User: A valine set in a run of acidic residues marks this site on the Cupin 2 conserved barrel domain protein from Oceanithermus.

The target is: MKRKDLEGSPHGELFPGARAAAFGGRQTMLNHVVLDHGVTVPEHSHPEEQITYVLSGRLAFQIEDEVCEVAAGEAVWIPGGATHAVRALEPSVVLDVFSPVRPDLLERFGG

The starting minibinder is: GKEELLKEMRRALEFSRKLLEKFEEKIKNPSRKAEIADFLYDLVKRAAKRAREAGEEEEDEIAEELDRIARVLQRYVEEN

Computed backbone of the complex, before any changes:
């Protein structure tokens, strides 16, 4: 059995104003991310499929040629390989779900 | 290489044009429109910078088109 107090774990800096803690299984993982108001995670992509669930706050997501707002209690799907960017429109907390696992994030934040 | 980079820059321009179109059509609330416009402005300006850093004539032309899109977005930011 593998258990982690993800919210209570030390969070490392993902970007200035954004902090993360991660928890991985074999096929899937979670990344718990806390973002200050106005933080922008710039355009990037990864082969891993992502679902982002907003625990609190409000964010703008740009995914390929679309933009939407995602608020607490809502989720957004980012297909594998899709270019995306995010801005926290309020102080926000999100849970990023990846499949397969992202080794780079587990190495940085999985401890 | 060089051909693949140029394809990437052209795709970035195509996406930026569609983003502006969808932004103007879908985002109605004025305060939200300014917030989203500022976000998109930042993204488009970053794309323009990347195109100029490529240092070729066609990439510079792409950067100029991206700057035009950014100026439209900037007006929405400045109107609040």
């Amino acid at each position: 059995m593998k258990r982690k107090d993800l919210e209570g774990s030390p969070h490392g800096e993902l970007f200035p104003g954004a902090r993360a803690a991660a928890f991985g299984g074999r096929q899937t993982m979670l990344n718990h991310v806390v973002l200050d108001h106005g933080v922008t995670v710039p355009e990037h992509s990864h082969p891993e499929e992502q679902i982002t669930y907003v625990l609190s706050g409000r964010l703008a997501f740009q995914i390929e040629d679309e933009v939407c707002e995602v608020a607490a209690g809502e989720a957004v799907w980012i297909p594998g390989g899709a270019t995306h960017a995010v801005r926290a429109l309020e102080p926000s907390v999100v849970l990023d779900v990846f499949s397969p696992v992202r080794p780079d994030l587990l190495e940085r934040f999985g401890g | 290489g060089k051909e693949e980079l140029l394809k990437e820059m052209r795709r970035a321009l195509e996406f930026s044009r569609k983003l502006l179109e969808k932004f103007e059509e879908k985002i109605k609330n004025p305060s939200r429109k300014a917030e989203i416009a500022d976000f998109l402005y930042d993204l488009v300006k970053r794309a323009a910078k990347r195109a100029r850093e490529a240092g070729e004539e066609e990439e510079d032309e792409i950067a100029e088109e991206l700057d035009r899109i950014a100026r439209v977005l900037q007006r929405y930011v400045e109107e609040n």

How do they meet?

Expert: Every structure and binding effect here is a computer prediction, with nothing measured. That valine, target V67, lies against binder I36 and L40. Nearby on the binder's second helix, F39 covers target T40, A60, Q62 and A85 to R87. The first helix runs along the target's acidic E64, D65 and E66.

User: What do the binder substitutions K18→N, L40→M and L43→N do together?

Expert: The variant is predicted to bind more weakly than the start. K18 formed a salt bridge with target D65, L40 touched target V67, and L43 met target Q62 and A85. No reliable pose emerges, and the blame cannot be divided among the three.

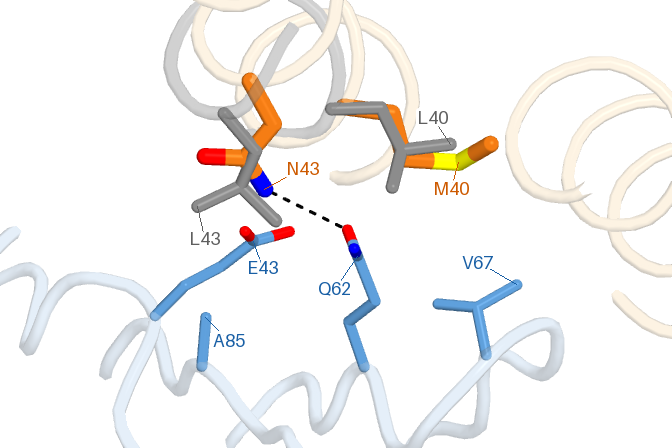
L43→N and L40→M by target E43, Q62, V67 and A85, with old side chains gray, new ones orange and target residues blue. The close-ups each come from a single predicted structure, whose polar contacts are dashed; the discussion ignores those that don't recur across predictions.

User: And I27→D, in the binder's loop?

Expert: That is a large predicted loss. I27 had no steady target contact and the variant cannot be placed confidently, so contacts give no explanation. Extra negative charge may be unwelcome near this acidic surface.

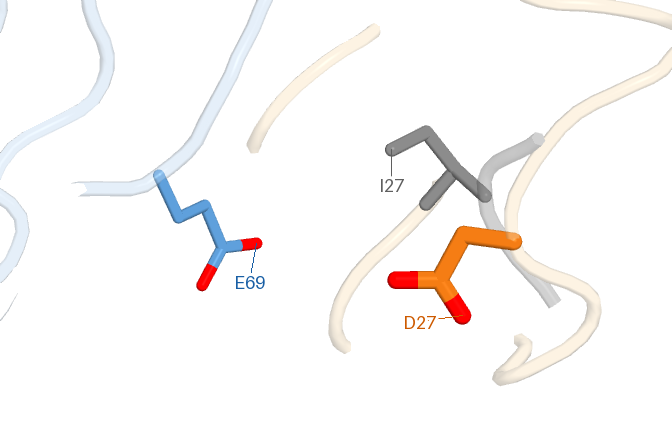
I27→D with target E69.

User: What about R32→T, on the second helix?

Expert: It is predicted to bind more tightly and becomes the running best. Arginine paired with target E69 but also sat near the positive target R58. Threonine still touches E69, so relief from repulsion probably outweighs the lost salt bridge.

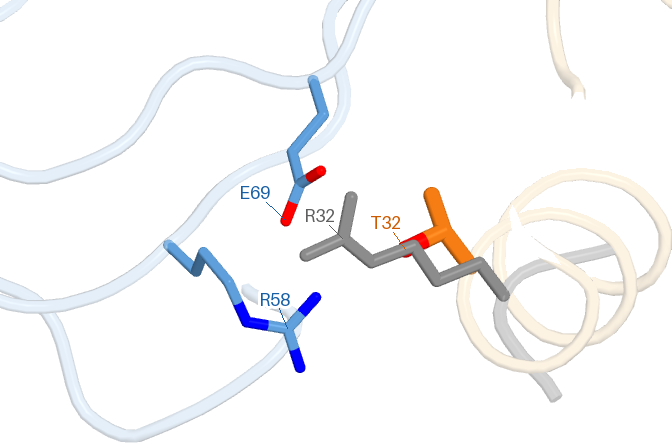
R32→T with target R58 and E69.

User: With T32 in place, how does K22→N fare?

Expert: This step brings a predicted gain and is carried forward. On the first helix, lysine formed salt bridges with target D65 and E66. Asparagine stays against E66 and hydrogen-bonds to the backbone of target V67. That bond may be worth more than exposed charge pairs, which compete with water.

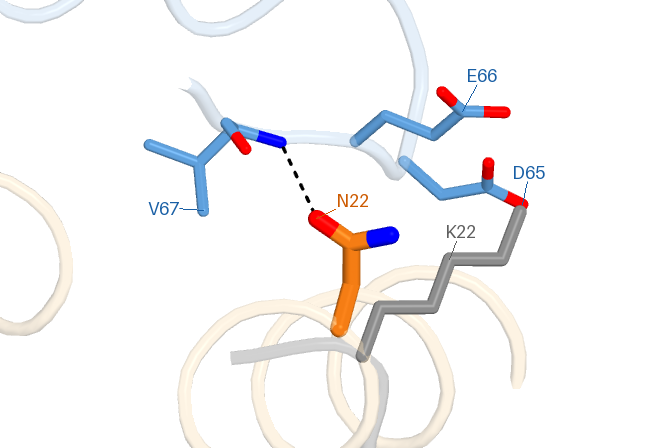
K22→N with target D65, E66 and V67.

User: Does S31→K change anything?

Expert: Predicted binding is about the same, so S31 stays. Neither side chain, at the start of the second helix, holds a steady contact with the target.

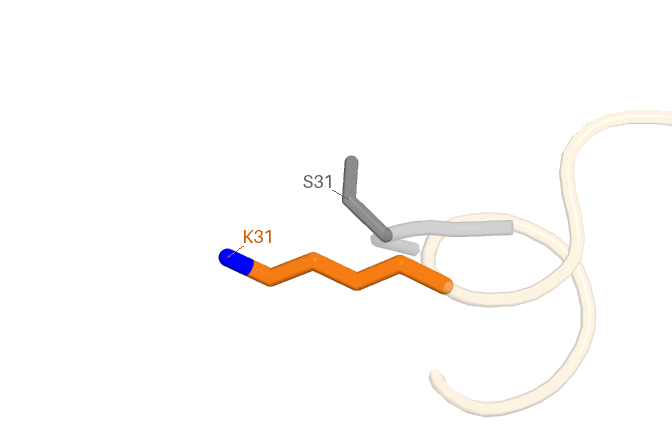
S31→K, with no target residue near enough to draw.

User: What happens with F23→W, on the first helix?

Expert: The design is predicted to bind far more weakly than the running best. Either ring only grazes target V67, but binder N22 loses its backbone hydrogen bond and its contact with target E66. The bulkier ring may shift how the helix sits.

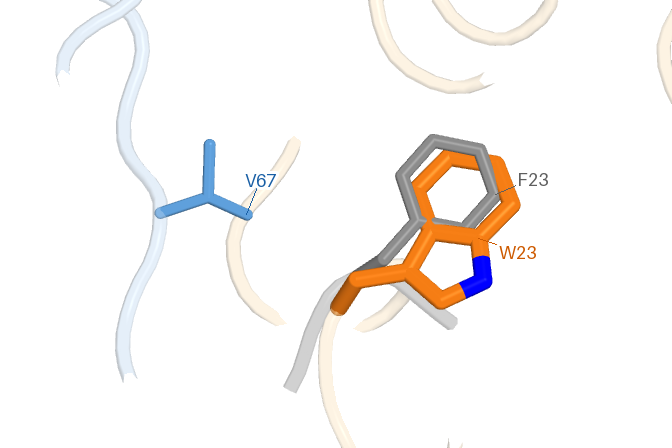
F23→W with target V67.

User: And L19→H, one turn earlier?

Expert: The predicted loss is large. Leucine rested on target D65 and E66. Histidine hydrogen-bonds to target Q62 and the E64 backbone, yet binder N22 again loses its bond to target V67. The new polar contacts apparently cannot replace leucine's fit.

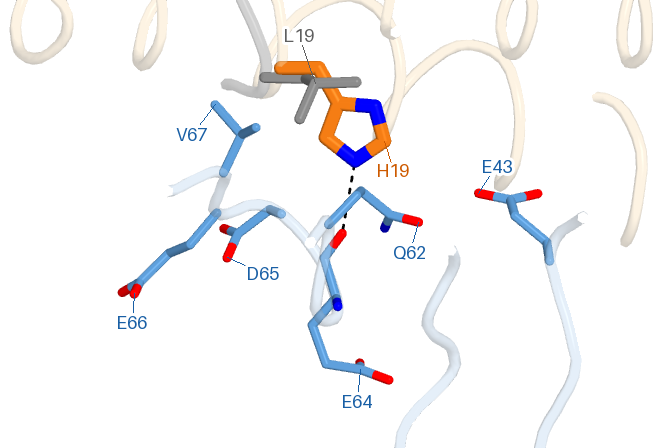
L19→H with target Q62 and E64 to V67.

User: How about N29→H, F39→Y and L40→F at once?

Expert: Together they are predicted to bind much more weakly, with no dependable pose. N29, in the loop, hardly reached the target, whereas F39 covered the patch around target A60 and A85, and L40 met target V67. Crowding by larger side chains is plausible, but this step isolates none of them.

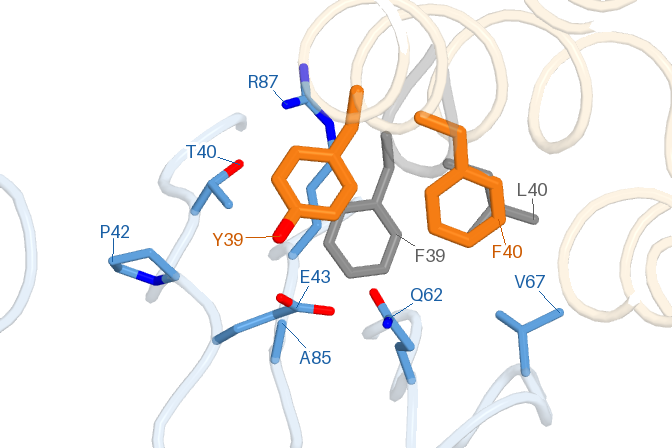
F39→Y and L40→F with target T40, Q62, V67, A85 and R87.

User: What does N29→D do alone?

Expert: It leaves predicted binding essentially unchanged, and N29 is retained. Asparagine only brushed target R58 and E69, and aspartate finds no lasting partner.

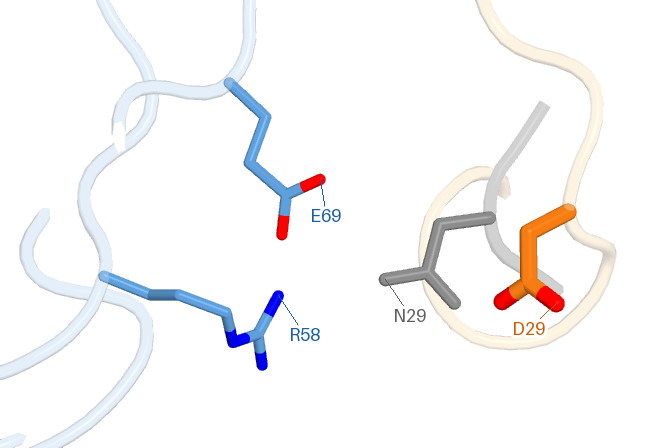
N29→D with target R58 and E69.

User: And I36→Y, on the second helix?

Expert: It gives a predicted loss. In the running best, isoleucine lies against target A60, E69 and L89. Tyrosine hydrogen-bonds to the backbone of target F61 and C68 but leaves L89, while binder N22 trades its backbone partner from target V67 to D65. Making room for the ring seems to cost more than it returns.

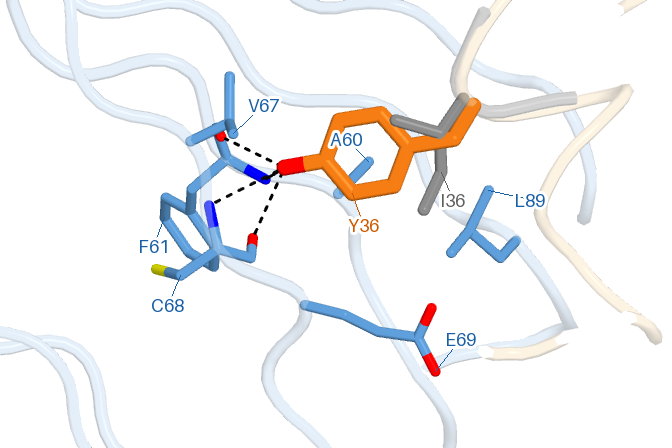
I36→Y with target A60, F61, C68, E69 and L89.

User: What about its neighbor, E35→Y?

Expert: Binding is predicted to be far weaker. Glutamate made a salt bridge with target R87, hydrogen-bonded to target H37 and touched target L89. Tyrosine merely skims R87 and L89, which suggests that the carboxylate matters beside this basic part of the site.

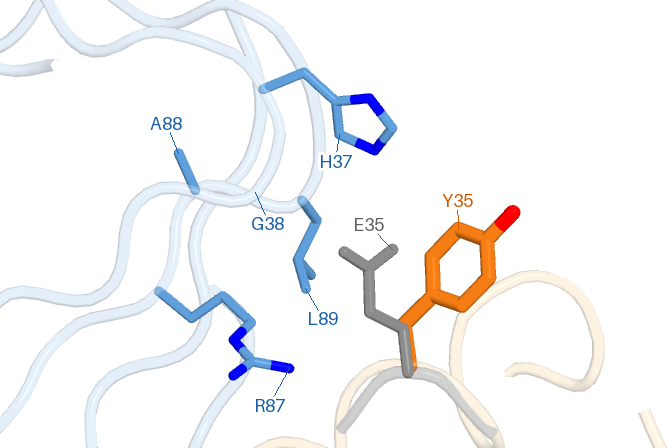
E35→Y with target H37, R87 and L89.

User: How does K26→I, on the first helix, compare?

Expert: A large predicted loss follows. Lysine's salt bridge to target E66 disappears, and isoleucine scarcely reaches target V67. Unlike at binder position 22, the charge goes with little to replace it, which may explain the difference.

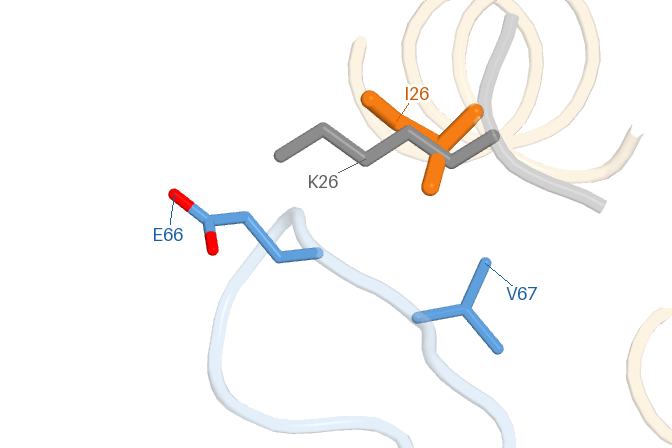
K26→I with target E66 and V67.

User: And F15→R, earlier on that helix?

Expert: This variant is predicted to bind more tightly, so R15 joins T32 and N22 in the running best. Phenylalanine lay against target E64 and D65. Arginine keeps both contacts, reaches target T83 and forms a salt bridge with target E43. A long, positive side chain likely suits these acidic loops better.

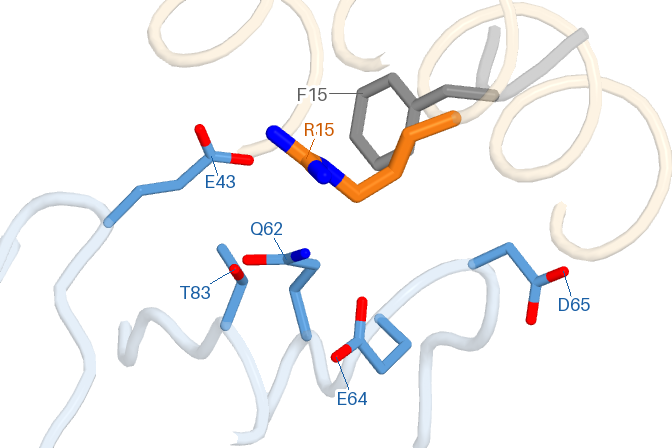
F15→R with target E43, E64, D65 and T83.

User: What does F39→W do to that design?

Expert: It is predicted to bind more weakly. Tryptophan covers much the same patch but exchanges target T40 for F61, and binder D38 loses its salt bridge to target R87. The space seems better matched to phenylalanine.

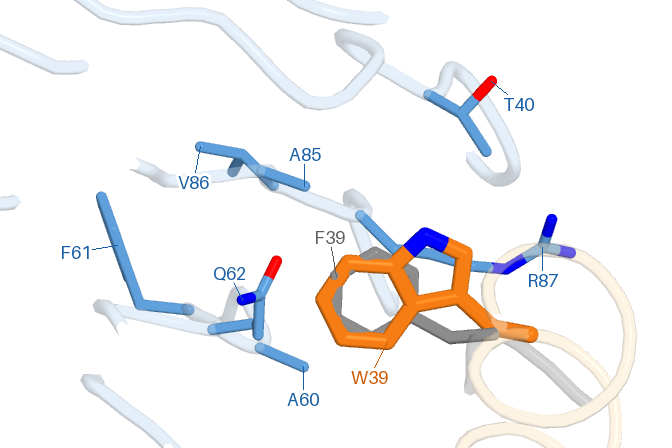
F39→W with target T40, A60, F61, A85 and R87.

User: And L19→K?

Expert: The result is a predicted loss. Lysine pairs with target E43 and still touches target Q62 and D65, but gives up leucine's contact with E66, while binder R15 slips off D65. As with histidine, a new polar interaction appears to be a poor trade for leucine's packing.

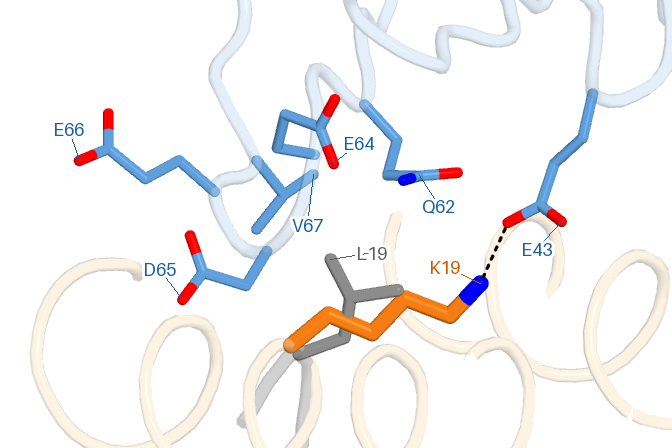
L19→K with target E43, Q62, D65 and E66.

User: What comes of combining N22→H, A47→N and E59→M?

Expert: The step is a predicted gain, and all three are kept. Histidine preserves the hydrogen bond to the target V67 backbone and now rests against V67 as well as E66. On the second helix, N47 hydrogen-bonds to target E43, where alanine had no steady contact. Position 59, on the third helix, has none before or after. The first two are likelier contributors, but neither is tested alone.

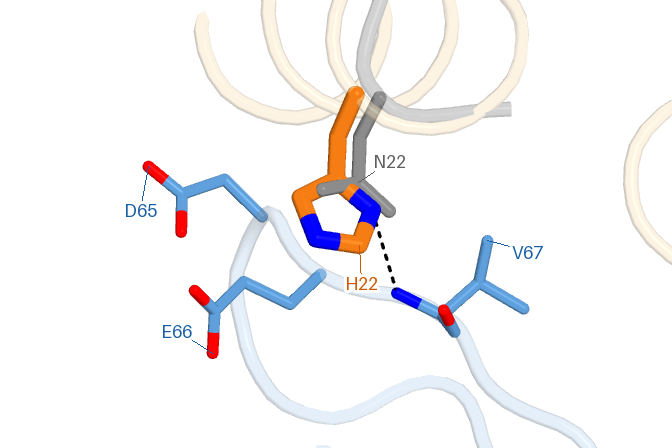
N22→H with target D65, E66 and V67.

User: Which design ranks highest overall?

Expert: The one carrying F15→R, K22→H, R32→T, A47→N and E59→M. It has a confidently modelled interface and is predicted to bind far more tightly than the start.

Its sequence is: GKEELLKEMRRALERSRKLLEHFEEKIKNPSTKAEIADFLYDLVKRNAKRAREAGEEEMDEIAEELDRIARVLQRYVEEN

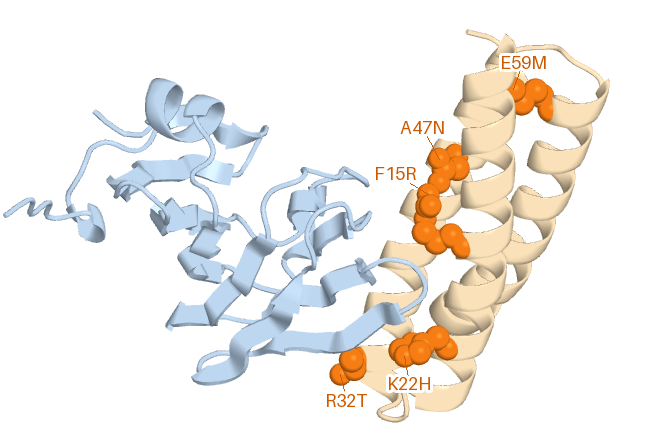
The final complex, with the target pale blue, the binder pale orange and side chains that differ from the start as orange spheres.

User: So what does this target want from a binder?

Expert: The predictions favor a closely fitted nonpolar center: binder F39 on the strands around target A60 and A85, I36 and L40 by target V67, and L19 and L43 against target Q62. At binder position 22, they favor asparagine or histidine, which can hydrogen-bond to the V67 backbone.

Around that center, they favor matching the local charge: binder R15 and K26 toward target E43 and E66, binder E35 toward target R58 or R87, and a small, neutral residue at binder position 32. They disfavor larger rings at binder positions 23, 36 and 39, histidine or lysine at 19, and aspartate at 27. An added hydrogen bond or salt bridge is no guarantee of a predicted gain when neighboring contacts are lost along with it.